The target is the sensory transduction protein LytR from Bacteroides ovatus.

Target sequence: MTTAPKLEQLLEYLGGAVPTPHYRERFLVSRKDEYITIEVQNVCFIHSQQNITRLYLTDGTSATIPYTLDQLEKEMNPASFFRANRQHMIQVRHIKKVSNWFNYKLKVEMNGYPQEEILISREKAATFKKWLDK

Starting nanobody, numbered sequentially rather than by an antibody scheme: DVQLVESGGGLVQPGGSLRLSCAASGDFFGIIAIGWYRQAPGKQRELVATIIYFIRKVYADSVKGRFTISRDNAKNTVYLQMNSLRPEDTAVYYCNAIKATDGGSEDDYWGQGTLVTVSS

The two are predicted to dock like this:
């Protein structure tokens, strides 16, 4: 077992606060020998695969977090973050471009992640465009 | 860096139970997740269950309600309780730990695997 305070105890403390009309400002994560905070403005997008959630950061790095996209949808500022699909939540500040995709979908390219295919369904496209035009 | 040793595999009849153990040793600082994967013959290795930051338990849909992951901090051991076993649960089960690197990536650590066979 580790000799440092367990991260799980710190995250449980933070998660026990009564929700208020403020949004999450940062994530506490582990690195090799330390804990660091990741400010939400530095999160390019969030991706869930096999129900494991990762932050993808503006510096090209990533970090696993213990939250689901459903939980984060309640915690992240909806003016800045949009639930693109089951697997992706994106931040408007880091969108590079939005393109038409076949079957009336939209494709979102995030700054620094041209290989990540983030699609908005036909059903969500109008809501997404309205969200962008604020 | 982290060493993982699985035990508890074996042959069991459908509907039976097994408990797998993963004894962990070494440097645990920076562990993001520790849990279980499995690989059946001719298939890709797949997630079974893991504990993320020792807070959130994640299960594959195929095992929800039948398998339970747990941890004994005093023994540095992670368990997989497998109930209501089915022939499709037959696989080699691997303990896995994921650690953060200082470069913002993740390293996987694997045990040797323990075979679980569910057959009449």
């Amino acid at each position: 077992m580790t000799t440092a305070p367990k991260l799980e105890q710190l995250l449980e403390y933070l998660g026990g606060a009564v929700p208020t009309p403020h949004y999450r400002e940062r994530f506490l994560v582990s690195r090799k020998d330390e804990y660091i905070t990741i400010e939400v403005q530095n999160v390019c997008f969030i991706h869930s695969q096999q129900n494991i959630t990762r932050l993808y950061l503006t510096d090209g790095t990533s970090a696993t977090i213990p939250y689901t996209l459903d939980q984060l949808e309640k915690e992240m500022n909806p003016a800045s973050f949009f639930r693109a699909n089951r697997q992706h939540m994106i931040q408007v500040r880091h969108i590079k471009k939005v393109s038409n995709w076949f079957n009336y979908k939209l494709k979102v390219e995030m700054n620094g992640y041209p290989q990540e295919e983030i699609l908005i369904s036909r059903e969500k496209a109008a809501t997404f465009k309205k969200w962008l035009d604020k | 860096d982290v060493q993982l040793v699985e035990s508890g595999g074996g042959l069991v009849q459908p509907g039976g139970s097994l408990r797998l153990s993963c004894a962990a040793s070494g440097d645990f600082f920076g562990i993001i997740a520790i849990g279980w994967y499995r690989q059946a013959p001719g298939k890709q290795r797949e997630l079974v269950a893991t504990i993320i930051y020792f807070i959130r338990k994640v299960y594959a849909d195929s095992v929800k309600g039948r398998f339970t992951i747990s941890r004994d901090n005093a023994k540095n051991t992670v368990y997989l309780q497998m109930n209501s076993l089915r022939p499709e649960d037959t696989a080699v089960y691997y303990c896995n730990a994921i650690k953060a690197t200082d470069g913002g990536s993740e390293d996987d650590y694997w045990g040797q695997g323990t075979l679980v066979t569910v057959s009449s």

Nothing here has been measured: the structures and all effects on binding are a model's predictions.

The first trial makes two swaps in the binder, R to Y at position 56 in CDR2 and E to Y at position 106 in CDR3. Benchmarked against the starting design, the variant ranks far lower for predicted binding. R56 had hydrogen-bonded to target N51 and rested against target P66, while E106 had formed a salt bridge with target R54 and a hydrogen bond with target T64. The variant cannot be placed reliably, and the loss cannot be assigned to either tyrosine alone.

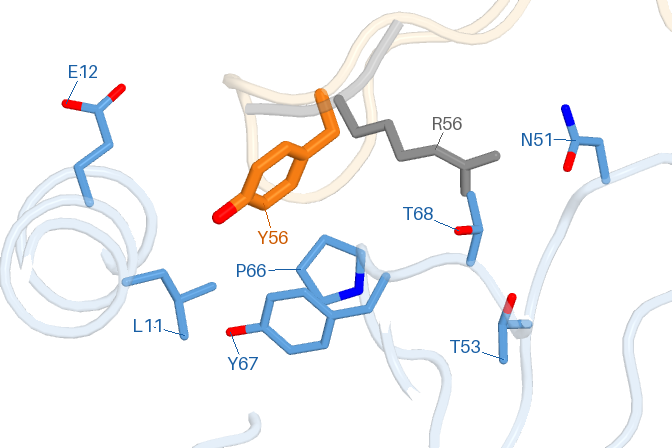
R to Y at position 56, overlaid on the earlier pose near target N51 and P66, with the old side chain gray, the new one orange and target residues blue. In every panel, a dashed line is a polar contact in that particular model; the discussion ignores those that don't recur across predictions.

The next trial swaps V to L at position 58 in CDR2. The predicted grip on the target loosens sharply. V58 had sat against target N51, and no dependable pose emerges with leucine. Even this conservative swap changes length and branching, which a snug site may not tolerate.

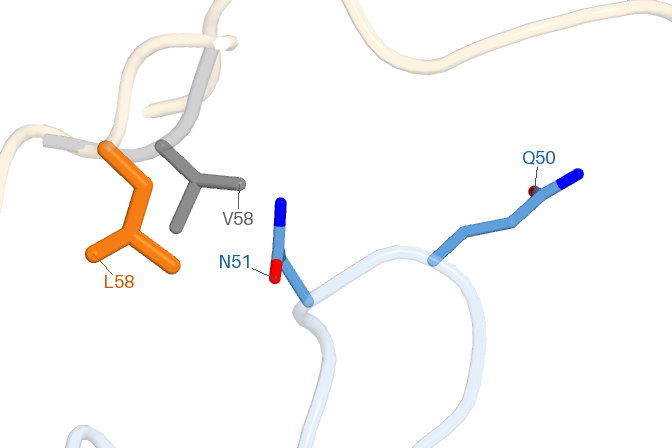
V to L at position 58, beside target Q50 and N51.

R to Y at position 56 is now tried alone. The model suggests that this leaves affinity far lower than before. Again the pose is uncertain, so this swap is harmful by itself. A rigid ring probably cannot follow the flexible arginine's path alongside target N51 and P66.

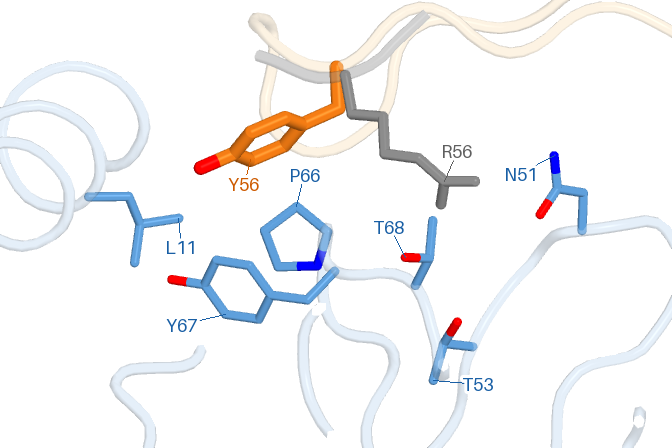
R to Y at position 56, overlaid on the earlier pose near target N51, P66 and Y67.

Three swaps follow together: F to I at position 28 in CDR1, with D to V at position 102 and E to Y at position 106 in CDR3. Predicted binding deteriorates severely. F28 had no consistent partner, D102 had leaned on target K32, and E106 had paired with target R54. Losing that salt bridge is a plausible cause, but there is no trustworthy pose and the swaps are not separated.

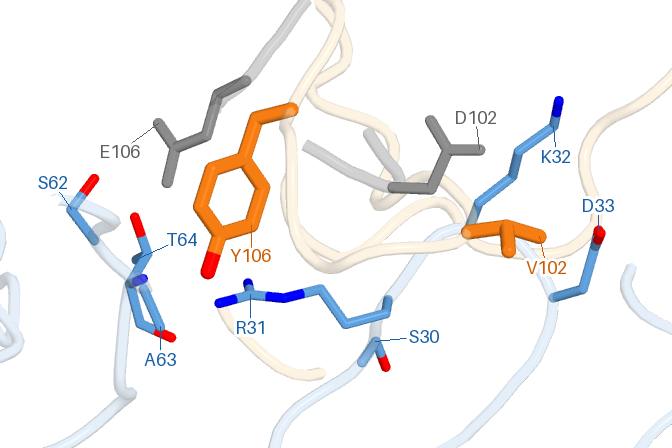
E to Y at position 106 and D to V at position 102, overlaid on the earlier pose near target K32 and T64.

The next swap is Y to L at position 53 in CDR2. Against the current lead, still the starting design, it ranks far lower for predicted binding. Y53 had hydrogen-bonded to the backbone of target S30 and T64 and nestled against target I65 and P66. Leucine's side chain cannot form hydrogen bonds, which may be why the variant finds no clear position.

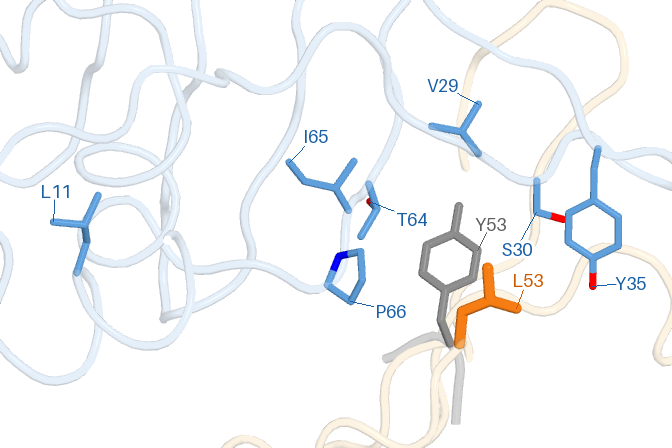
Y to L at position 53, among target S30, T64, I65 and P66.

In CDR3, the following trial swaps T to E at position 101. The modelled grip tightens, and this variant becomes the current lead. Both residues only graze target R31 and K32, so direct contacts do not explain the gain. Elsewhere, binder G30 gains a backbone hydrogen bond with target K32, Y53 settles against target S30, and E106 against target A63. In exchange, binder Y53, A100 and G104 lose contacts with target I65, R31 and S62, respectively.

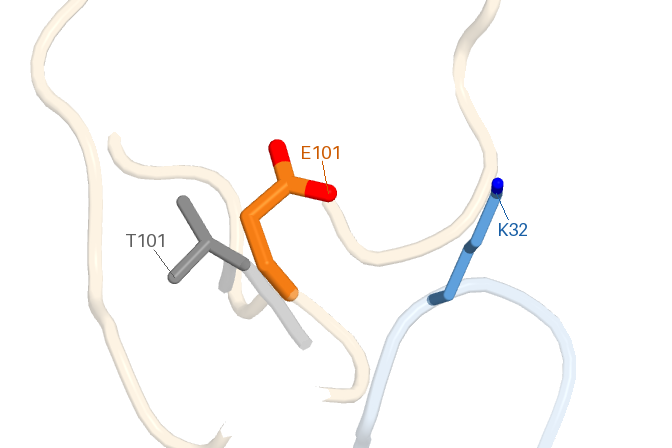
T to E at position 101, near target K32.

Next come D to N at position 102 and G to A at position 104. The model suggests that the pair leaves affinity lower than before, so neither is kept. N102 touches target K32 as the aspartate did, and A104 presses on target T61, which glycine had only brushed. Removing a negative charge beside a lysine, or stiffening the loop, may outweigh the added contact.

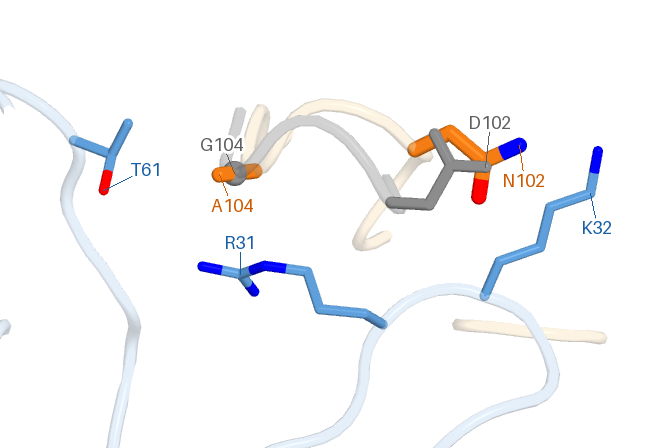
G to A at position 104 and D to N at position 102, with target R31, K32 and T61.

Another trial pairs I to V at position 32 in CDR1 with E to D at position 101. Predicted binding improves, and both swaps pass into the current lead. The shorter side chains keep the same neighbours: target T64 for V32 and, marginally, target R31 and K32 for D101. Binder G104 recovers its backbone hydrogen bond with target S62, and Y53 adds packing against target T64 and I65. The loops may sit better, though neither swap can take sole credit.

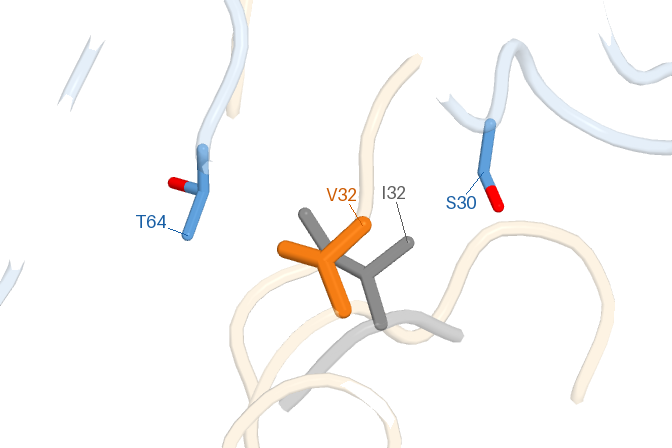
I to V at position 32, near target S30 and T64.

Y to L at position 53 is then applied to this new background. Compared with the current lead, it ranks far lower for computed binding. This time a pose is available: leucine still meets target I65 and P66 but loses both packing and hydrogen bonds at target S30 and T64. Hydrophobic contact alone appears insufficient here.

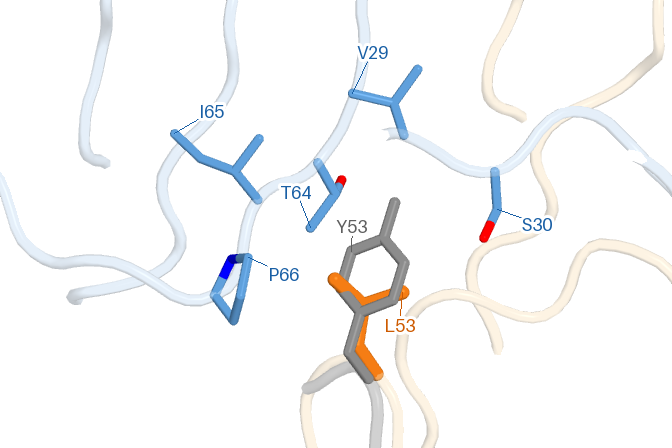
Y to L at position 53, with target S30, T64, I65 and P66.

The next trial combines G to D at position 30 in CDR1 with I to R at position 98 in CDR3. The predicted grip loosens greatly. G30 had bonded backbone to backbone with target K32, and I98 had lain at the edge of target R54. Aspartate might strain the loop, or arginine might repel target R54, but without a credible pose both ideas remain guesses.

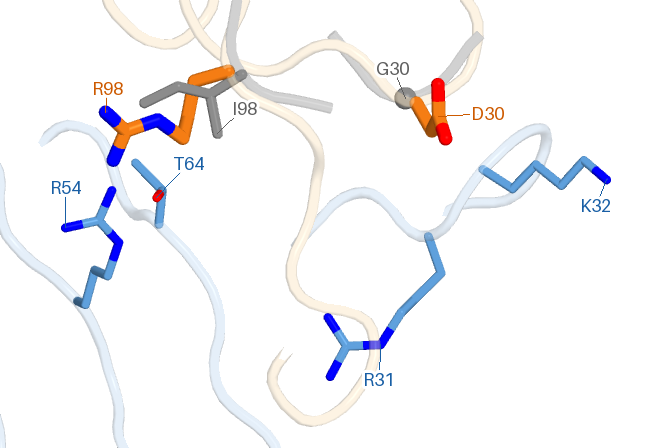
I to R at position 98 and G to D at position 30, overlaid on the earlier pose near target K32 and R54.

A to S at position 100 is tried with D to T at position 101. The model suggests that affinity stays about where it was, and the current lead stands. A100 had made a backbone hydrogen bond with target K32, whereas S100 bonds to the backbone of target S30 and K32 and to the S30 side chain. T101 remains peripheral. New hydrogen bonds need not bring a net gain, since polar groups give up water to form them.

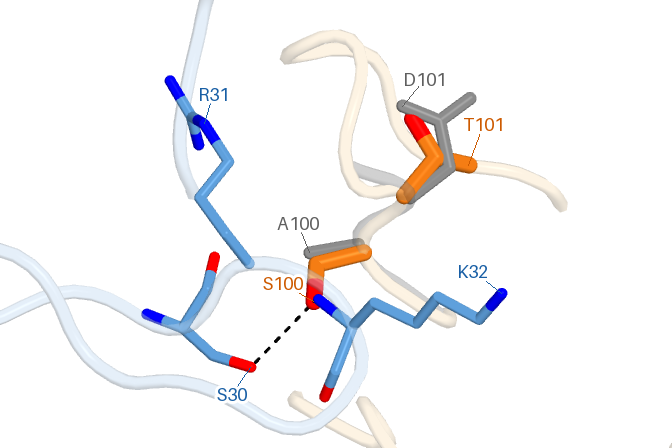
A to S at position 100 and D to T at position 101, beside target S30, R31 and K32.

The following trial swaps Y to I at position 53, D to S at position 102 and E to L at position 106. Modelled binding deteriorates drastically, with no settled pose. Nonpolar side chains cannot reproduce the hydrogen bonds of Y53 or the pairing of E106 with target R54, and serine removes a charge beside target K32. Any of these could contribute.

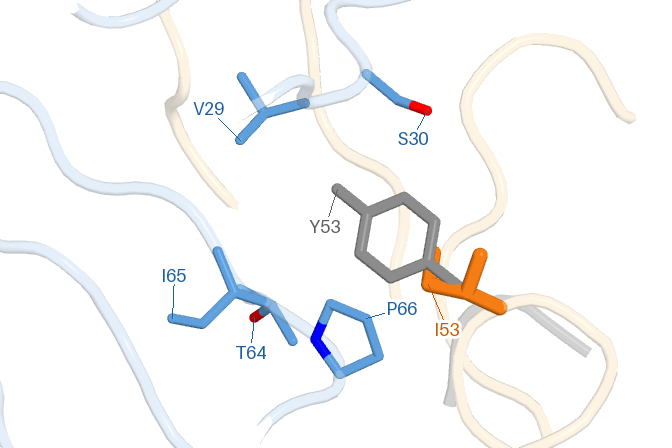
Y to I at position 53, overlaid on the earlier pose near target S30, T64 and P66.

I to L at position 98 comes next. Benchmarked against the current lead, it ranks about equally for predicted binding and is not kept. Isoleucine had skimmed target R54, and leucine skims both R54 and T64. Exchanging similar side chains at the rim seems to matter little by itself.

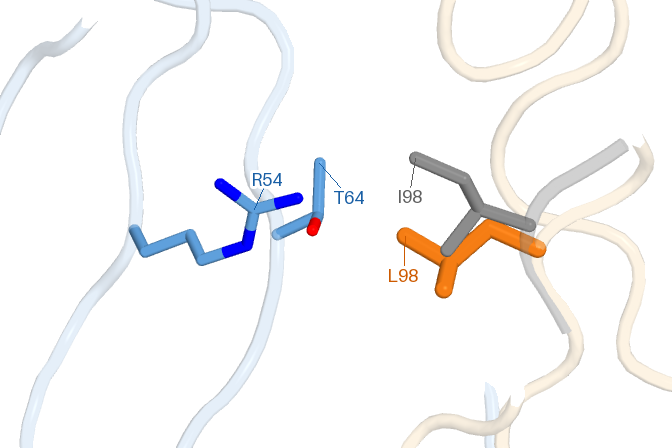
I to L at position 98, near target R54 and T64.

The next trial swaps E to K at position 106. The computed grip loosens dramatically, and the variant has no reliable placement. Besides its salt bridge with target R54, the glutamate had lain against target A63 and hydrogen-bonded to both the backbone and side chain of target T64. Tyrosine, leucine and lysine here all accompany large losses, suggesting a need for the carboxylate, although only lysine is tested alone.

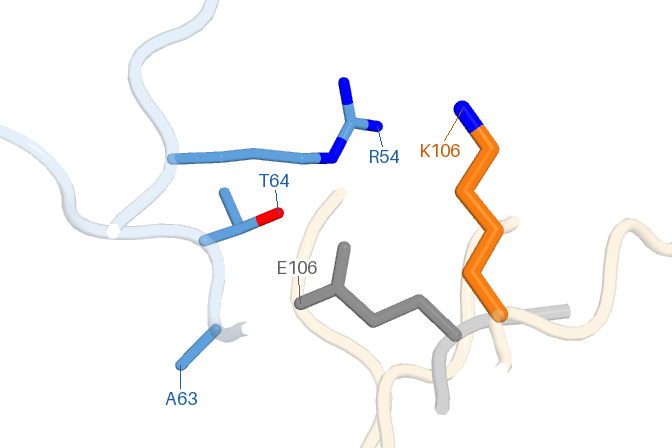
E to K at position 106, overlaid on the earlier pose near target R54, A63 and T64.

Three earlier swaps are now combined: I to L at position 98, A to S at position 100 and D to T at position 101. The model suggests that together they leave affinity higher than before, and all three enter the current lead. S100 again bonds to target S30 and K32, while L98 and T101 stay on the fringe. Binder L47 newly meets target I52, and binder I55 regains contact with target P66. A small shift in seating may explain why changes that were neutral apart help together.

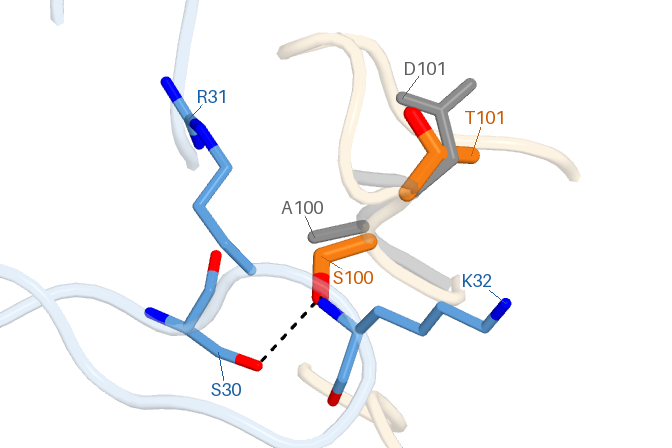
A to S at position 100 and D to T at position 101, with target S30, R31 and K32.

In CDR2, F to G at position 54 is paired with I to W at position 55. Predicted binding improves, making this the current lead. Position 54 has no lasting target contact before or after. W55 keeps the isoleucine's contact with target P66 and extends to target Y67, while binder R56 loses its hydrogen bond to the backbone of target N51. The broad indole plausibly adds useful packing, but glycine may also contribute by freeing the loop.

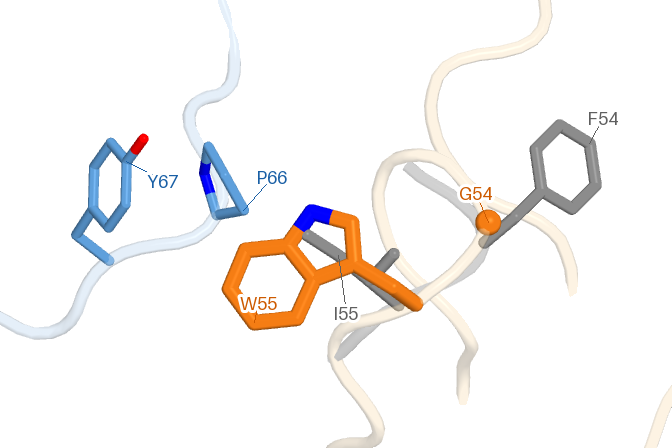
I to W at position 55 and F to G at position 54, near target P66 and Y67.

This design is the best overall and ranks far above the start for predicted binding. It differs from the start by carrying V32, G54, W55, L98 and S100, with position 101 back at threonine.

Final sequence: DVQLVESGGGLVQPGGSLRLSCAASGDFFGIVAIGWYRQAPGKQRELVATIIYGWRKVYADSVKGRFTISRDNAKNTVYLQMNSLRPEDTAVYYCNALKSTDGGSEDDYWGQGTLVTVSS

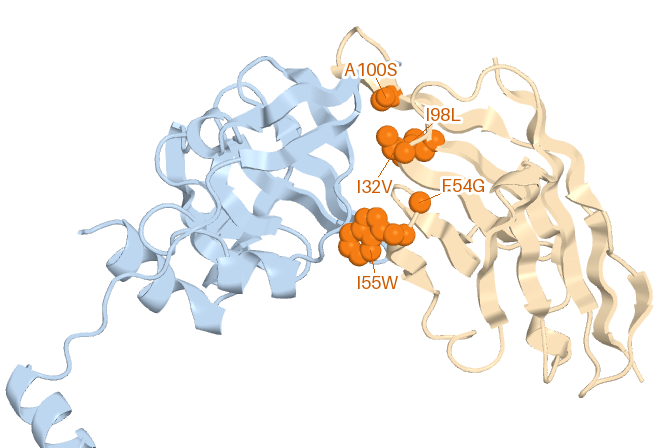
The whole final complex, with the target pale blue, the binder pale orange and the side chains that differ from the start as orange spheres.

The predictions favor a binder that offers this target polar partners with packing around them. Position 53 calls for tyrosine, which reaches the backbone of target S30 and T64, and position 106 for glutamate, which engages target R54 and T64. Arginine at 56 beside target P66 and a compact valine at 58 beside target N51 are also worth keeping. Glycines at 30 and 104 supply backbone hydrogen bonds to target K32 and S62, though neither is tested alone.

In combination with other swaps, the predictions also favor tryptophan at 55 over target P66 and Y67, serine at 100 beside target S30, and valine at 32 against target T64. The peripheral positions are more forgiving: 98 accepts isoleucine or leucine, and 101 accepts threonine or an acid, depending on its neighbours. The swaps to avoid are an aliphatic residue at 53, tyrosine at 56, leucine at 58 and loss of the negative charge at 106.